# A nanobody against a Fusobacterium tetratricopeptide repeat protein

The binder covered a largely helical surface of a tetratricopeptide repeat family protein from Fusobacterium, where hydrophobic side chains lie among charged ones. Every structure and outcome here was computed, and none was measured.

Target sequence: MLLEEEKNSAVSFNIALCYLKSQKYETVLFYLEKALAEIKRNRSIEISKDNYPELLAFEEENEAYTKPMLYLTPLQFPDLAREQILRLMVDILFILEKKEDMYRVINSLKNKNYKNVKDKIKRS

Starting nanobody: DVQLVESGGGSVQAGGSLRLSCAASGKTVSDLAMGWFRQAPGKEREGVAAGFGVFFIRYYADSVKGRFTVSLDNAENTVYLQMNSLKPEDTALYYCAAAEWGSPPVLKPENYKYWGQGTQVTVSS

A model of the two together, with the target as the first chain:
Amino acid sequence: MLLEEEKNSAVSFNIALCYLKSQKYETVLFYLEKALAEIKRNRSIEISKDNYPELLAFEEENEAYTKPMLYLTPLQFPDLAREQILRLMVDILFILEKKEDMYRVINSLKNKNYKNVKDKIKRS
Amino acid sequence: DVQLVESGGGSVQAGGSLRLSCAASGKTVSDLAMGWFRQAPGKEREGVAAGFGVFFIRYYADSVKGRFTVSLDNAENTVYLQMNSLKPEDTALYYCAAAEWGSPPVLKPENYKYWGQGTQVTVSS
């Protein structure tokens, strides 16, 4: 039976964070991919320096992408939710030494200026 | 319902290459966890390579890493296993498998629901 209310990217992302604490990196990737597949992009308000400059600047500079995702974030700001998921995927793919996959994820990011992403490009 | 048909098996000398194909029907391969497994005589079925997710993140057994590549062709709804630098120990019946959702560990046969008939790969010394 399919549980419709369980199809929220924030739930899957937050489960990934639980497994990250246990360093079960393949399991983290599974839940991040699930979270990504659950994004519903037809409700998107694009977040950019043109629309929400203070929000974007804050997100680029901090480690908040590793904090629990709010239930409403993927519903109201699916692009922010997607970017948060992809940022964490970059970290996990780097840890797992999946460099080619990591670069494909980086290329899909709308914003490539996140601190963690730039650090991984430098170190690889 | 998902149906999988493998092809591309055969005999090859050590050091050679083969490409296996797995044509899927019933669902789009990009929506599935897709895996390649093999079973040599007298051995248990083991995971070889798999791909899962929006980015088709790739997983390999240590024994094939660097030699085998799994890939996806959405236009043909087909998954490939490119096998380079083949060794006699790669000789096995190779299976394509799929699941609606990948489950960790990704290379465990019990995590896959749909299976093909298999295609034989024989590597002679």

Numbering runs sequentially along each chain, without antibody conventions. All mutations were in the binder: positions 52–59 in CDR2 and 101–105 in CDR3. Each design was built on and compared with the working design, initially the starting nanobody.

## Phe52Leu + Phe55Leu + Ile57Leu + Pro104Ala

Phe52 lay against the target's Phe30 and Glu33, and Pro104 against its Thr27 and Phe30. Phe55 occupied a pocket lined by target Leu36, Leu86, Arg104, Val105 and Ser108, while Ile57 met target Glu33, Met89, Leu93, Lys98 and Asp101.

With these mutations in place, the binder was predicted to fall far behind the working design. No reliable pose emerged. The replacements were all nonpolar, so lost size or altered shape may have mattered.

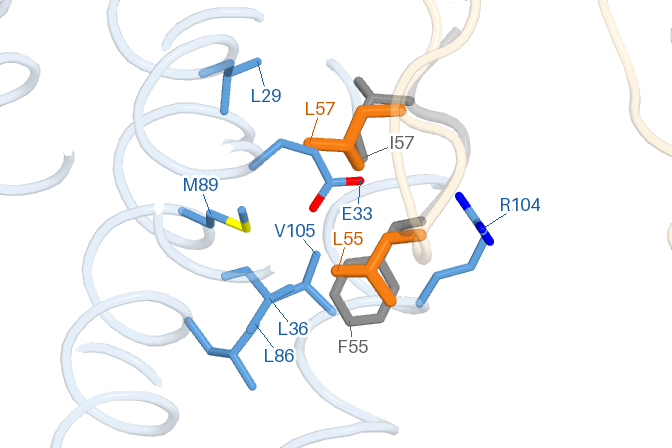
Phe55Leu and Ile57Leu near target Glu33, Leu36 and Met89, with old side chains gray, new ones orange and target residues blue. These views use one predicted model apiece and draw its polar contacts as dashes; only those that persist from model to model count as bonds in the text.

## Val54Pro + Phe55Gly + Trp101Phe

Val54 touched the target's Leu36 and Ala37 and, like Phe55, hydrogen-bonded through its backbone to target Glu33. Trp101 rested on target Lys34 and Ala37.

This variant was expected to bind far less tightly, and its placement was uncertain. Proline lacks a backbone NH and glycine cannot fill a pocket, either of which could have contributed.

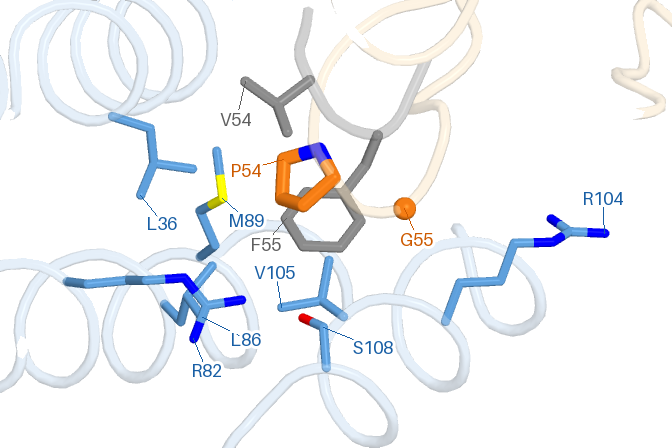
Phe55Gly and Val54Pro near target Leu36, Leu86 and Val105.

## Phe52Ala + Phe55Lys + Gly102Leu

Phe52 covered the target's Phe30 and Glu33, Phe55 filled the pocket, and Gly102 only grazed target Phe30.

The prediction indicated little change in affinity, and the working design was retained. Ala52 made scant contact. Lys55 kept the backbone bonds, lay along target Leu36, Met89 and Val105, and hydrogen-bonded to target Ser108, though it approached the like-charged target Arg82. Its long hydrocarbon stem probably stood in for the ring.

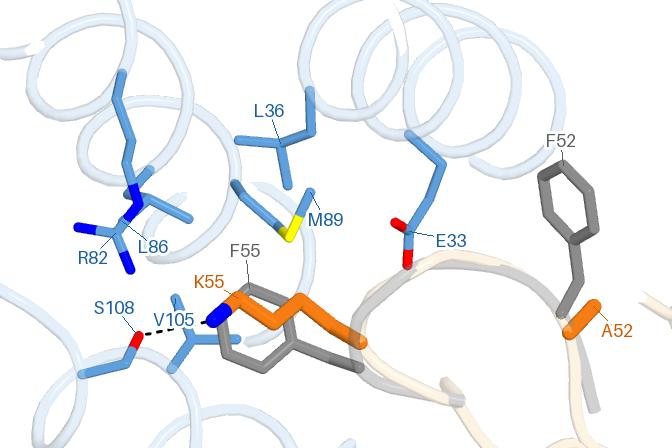
Phe55Lys and Phe52Ala near target Glu33, Leu36, Arg82 and Ser108.

## Phe56Trp + Tyr59Trp + Gly102Asp

Tyr59 leaned on the target's Glu26. Phe56 brushed target Glu33 and Arg104, and Gly102 brushed target Phe30.

Modelled against the target, the variant gained affinity and became the working design. Trp59 reached target Leu29, Leu96 and Lys98 as well as Glu26, while Trp56 and Asp102 remained peripheral. The broader ring at 59 was the likeliest contributor, although it was not tested alone.

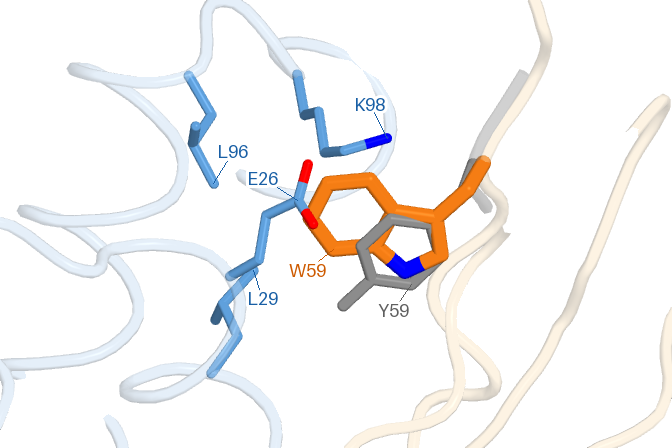
Tyr59Trp with target Glu26, Leu29, Leu96 and Lys98.

## Phe55Arg + Ile57Asp + Ser103Tyr

Phe55 sat in the pocket, now also touching target Met89. Ile57 contacted target Leu93, Lys98 and Asp101, and Ser103 skimmed target Phe30.

These mutations were predicted to weaken binding greatly, and no dependable pose was found. Asp57 would put a negative charge beside the target's Leu93 and Asp101, a plausible penalty. Charge at 55 was a less convincing explanation, since lysine had been accommodated.

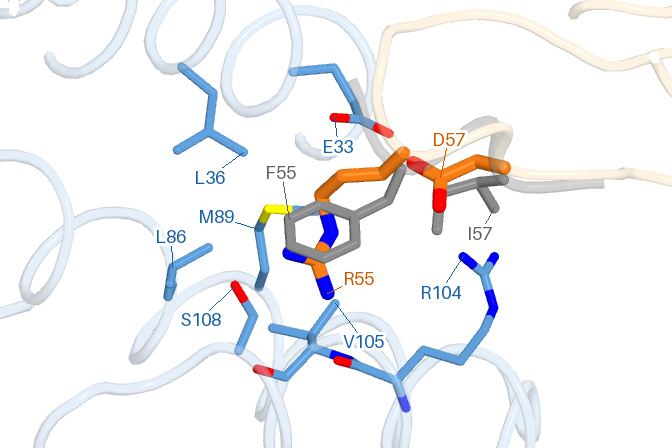
Phe55Arg and Ile57Asp laid onto the earlier design's pose, near target Glu33, Met89 and Arg104.

## Trp59Asp + Ser103Trp + Pro104Phe

Trp59 spanned the target's Glu26, Leu29, Leu96 and Lys98. Ser103 sat at the edge of target Phe30, and Pro104 lay on target Thr27 and Phe30.

This form gripped the target far less tightly in the model. Asp59 kept only a faint contact with target Lys98. Both new CDR3 rings reached target Phe30, but the binder's Trp101 and Pro105 lost contacts. The added bulk apparently could not make up for these losses.

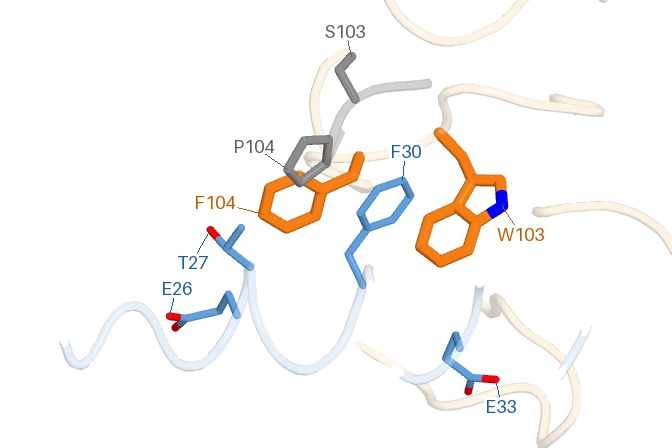
Pro104Phe and Ser103Trp near target Glu26, Thr27, Phe30 and Glu33.

## Phe52Gly + Phe55Met + Ser103Gln + Pro105Glu

Phe52 and Pro105 rested on the target's Phe30, which Ser103 just reached. Phe55 held the pocket.

With these mutations, the binder was predicted to outbind the working design, and it took over that role. Met55 contacted target Glu33, Leu36, Leu86, Met89 and Val105, while Gly52, Gln103 and Glu105 made little or no contact. New backbone bonds joined Trp56 to target Glu33 and Arg58 to target Asp101, although Trp101 left target Lys34 and Ala37. Flexible methionine and the space freed at 52 may have let CDR2 settle more closely.

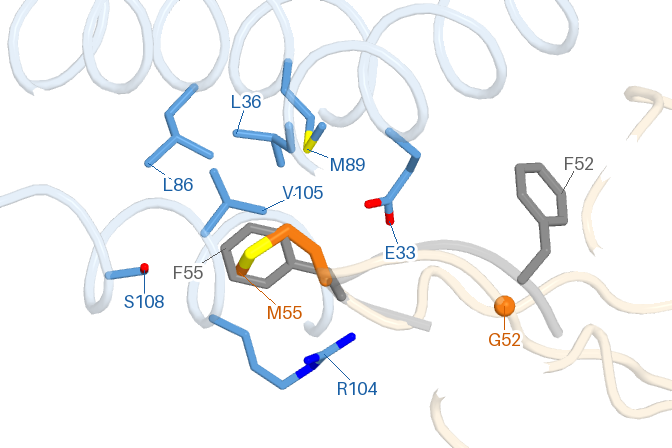
Phe55Met and Phe52Gly near target Glu33, Leu36, Met89 and Val105.

## Met55Gly + Trp59Tyr + Pro104Leu

Met55 filled the pocket, Trp59 covered the patch around target Leu29 and Leu96, and Pro104 touched target Thr27 and Phe30.

The variant was expected to bind far more weakly and could not be placed with confidence. Emptying the pocket while shrinking the ring at 59 probably removed too much hydrophobic contact.

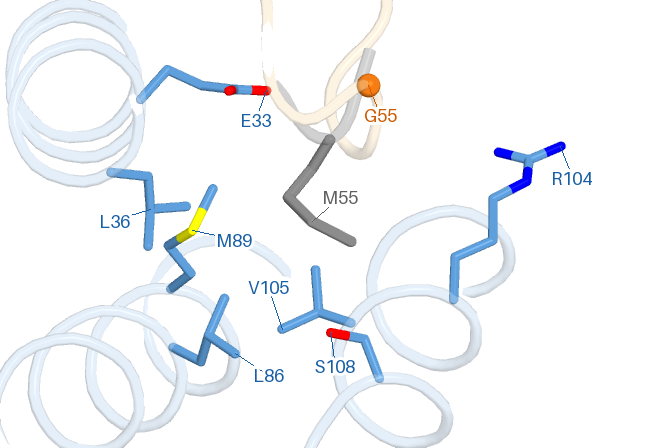
Met55Gly among target Leu36, Leu86, Met89 and Val105.

## Ile57Val + Asp102Glu + Pro104Glu

Ile57 lay against the target's Glu33, Leu93, Lys98 and Asp101. Asp102 grazed target Phe30, which Pro104 contacted directly.

The calculation pointed to a large loss of affinity, with no trustworthy pose. Shortening residue 57 or bringing a charge against the target's aromatic ring could have contributed, but the effects were inseparable.

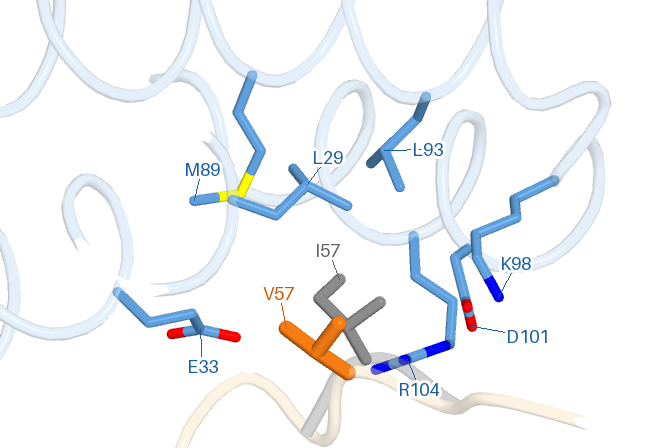
Ile57Val laid onto the earlier design's pose, near target Leu93, Lys98 and Asp101.

## Gly53Val + Val54Phe + Met55Trp + Gln103Ile

Gly53 skirted the target's Glu33, Val54 met its Leu36 and Ala37, and Met55 occupied the pocket. Gln103 hardly reached target Phe30.

Modelling showed a steep drop in affinity and gave no clear pose. Enlarging three consecutive residues may have crowded the stretch of CDR2 whose backbone bonded to the target.

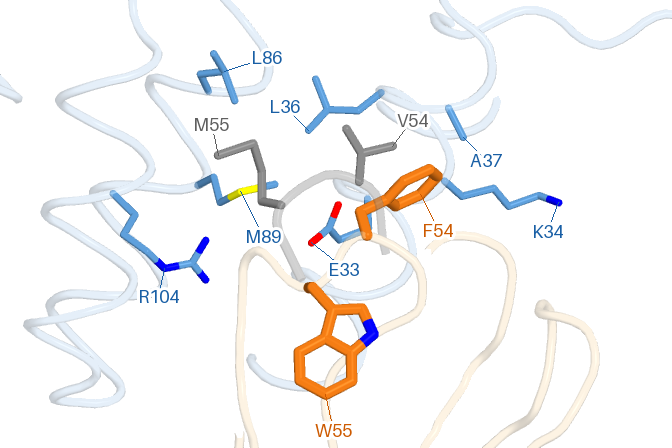
Val54Phe and Met55Trp laid onto the earlier design's pose, near target Leu36, Ala37 and Leu86.

## Trp59Phe + Asp102Glu + Pro104Ile

Trp59 bridged the target's Glu26, Leu29, Leu96 and Lys98. Asp102 bordered target Phe30, and Pro104 lay across it and target Thr27.

The combination was predicted to weaken binding. Phe59 missed both target leucines, Ile104 lost target Thr27, and Ile57 slipped from target Lys98. The smaller ring seemed unable to span the patch, though Glu102 may also have carried a cost.

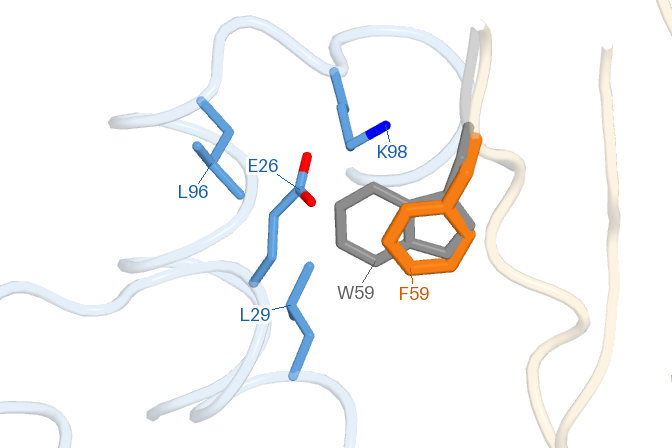
Trp59Phe with target Glu26, Leu29, Leu96 and Lys98.

## Trp56Phe + Arg58Ser + Trp59Tyr + Asp102Gly

Trp56 made backbone bonds to the target's Glu33 and Arg104, and Arg58 formed salt bridges with its Glu100 and Asp101. Trp59 covered the leucine patch, while Asp102 grazed target Phe30.

This form held the target less tightly in the model. Backbone bonds survived at 56 and 58, but Ser58 offered only a hydrogen bond to target Asp101 in place of the salt bridges, and Tyr59 retained only target Glu26. Either loss could explain the decline.

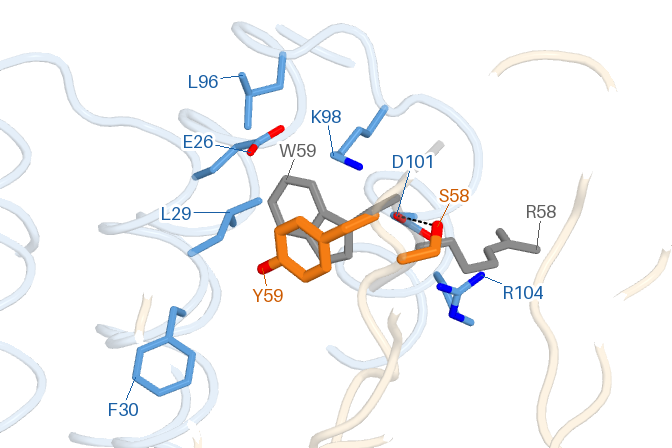
Arg58Ser and Trp59Tyr near target Glu26, Leu96, Lys98 and Asp101.

## Val54Met + Trp101Ile + Asp102Gln + Pro104Leu

Val54 contacted the target's Leu36 and Ala37. Trp101 and Pro104 rested on target Phe30, with Asp102 at its margin.

With these mutations, the binder was predicted roughly to match the working design, which was kept. Met54 and Leu104 reproduced the old contacts, suggesting that both sites accept other aliphatic side chains. Ile101 made no steady contact and Trp56 lost its bond to target Glu33, with no evident net cost.

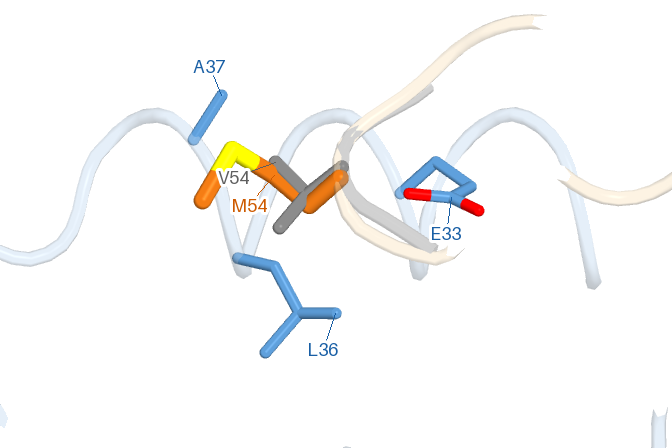
Val54Met with target Glu33, Leu36 and Ala37.

## Val54Arg + Met55Trp + Arg58Tyr

Val54 and Met55 both touched the target's Leu36, while Arg58 paired with its Glu100 and Asp101.

The variant was expected to bind much less tightly, and its pose was unresolved. It placed a charge at a nonpolar site, put a bulky ring in the pocket and removed the salt bridges, so several causes were plausible.

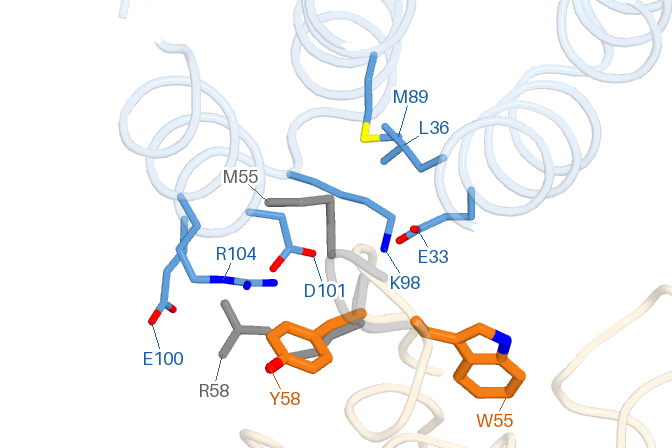
Met55Trp and Arg58Tyr laid onto the earlier design's pose, near target Met89, Glu100 and Asp101.

## Met55Asn + Ile57Val + Gln103Met + Pro104Ile

Met55 filled the pocket, with Ile57 nearby against target Leu93, Lys98 and Asp101. Gln103 skimmed target Phe30, and Pro104 met target Thr27 and Phe30.

The prediction signalled a large fall in affinity. Asn55 kept its backbone bonds but packed only against target Val105. Val57 exchanged target Glu33 and Asp101 for Leu29, and Ile104 exchanged target Thr27 for Tyr31. Short, polar asparagine probably left the pocket underfilled.

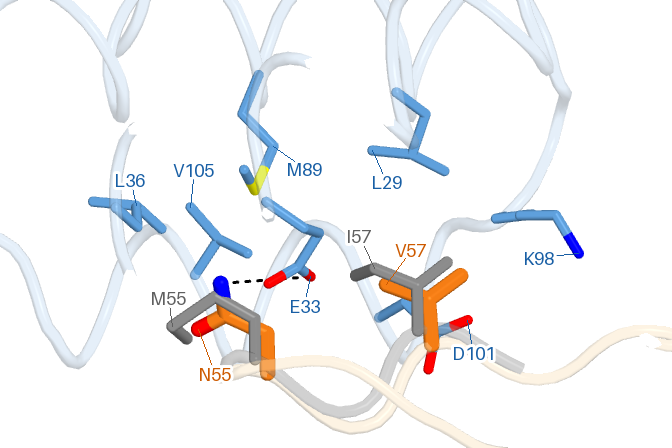
Met55Asn and Ile57Val near target Leu29, Leu36, Met89 and Val105.

## Trp101Tyr

Trp101 contacted only the target's Phe30.

Modelled against the target, this single mutation gained affinity and was adopted into the working design. Tyr101 touched both target Phe30 and Glu33, while Met55 traded its packing on target Glu33 for Ser108. The smaller, hydroxyl-bearing ring apparently suited this partly aromatic, partly polar site.

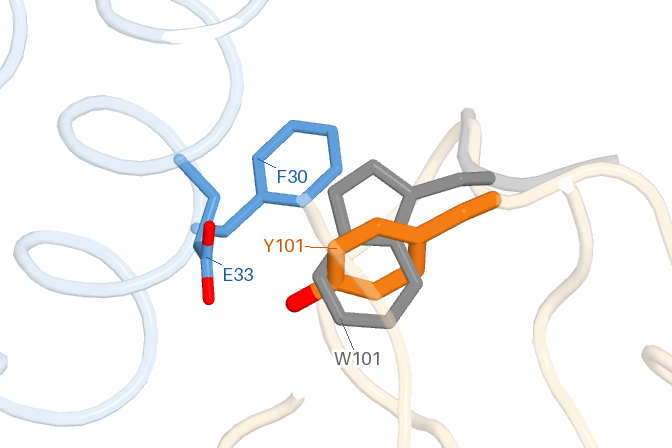
Trp101Tyr with target Phe30 and Glu33.

## Asp102Glu

Asp102 made only glancing contact with the target's Phe30.

The mutation was predicted to weaken binding and was not kept. Glu102 pressed against target Phe30, but Tyr101 lost both its contacts and Trp59 lost target Leu96. The longer side chain seemed to displace a more useful neighbor.

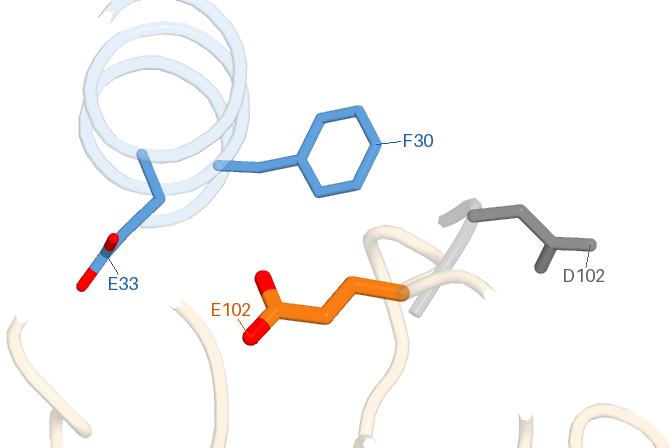
Asp102Glu with target Phe30 and Glu33.

## The resulting nanobody

The best design carried Phe52Gly + Phe55Met + Phe56Trp + Tyr59Trp + Trp101Tyr + Gly102Asp + Ser103Gln + Pro105Glu. It was predicted to bind far better than the starting nanobody, with a confidently modelled interface.

Final sequence: DVQLVESGGGSVQAGGSLRLSCAASGKTVSDLAMGWFRQAPGKEREGVAAGGGVMWIRWYADSVKGRFTVSLDNAENTVYLQMNSLKPEDTALYYCAAAEYDQPEVLKPENYKYWGQGTQVTVSS

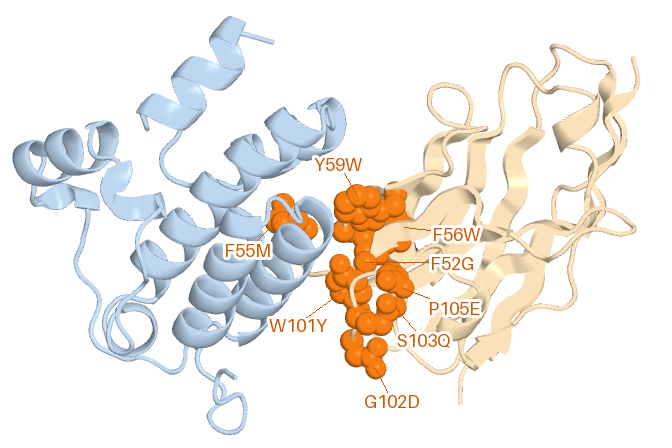
The final complex, with the target pale blue, the binder pale orange and side chains differing from the start as orange spheres.

## What the target asks of a binder

The predictions favored an interface carried by binder residues 54–59, whose backbone bonded to target Glu33, Lys98, Asp101 and Arg104. Their preferred side chains were valine or methionine at 54, a long, flexible methionine in the pocket at 55, isoleucine at 57, arginine at 58 opposite target Asp101, and tryptophan at 59 across target Leu29 and Leu96. Position 56 bonded through its backbone with either ring, and 52 needed no large side chain. In CDR3, the predictions favored tyrosine at 101 and proline at 104 against target Phe30, with leucine tolerated at 104.

They argued against very short side chains or tryptophan at 55, replacement of Ile57, smaller residues at 59, and glutamate at 102. Only Trp101Tyr and Asp102Glu were tested singly, so the other preferences remain inferences from combined mutations.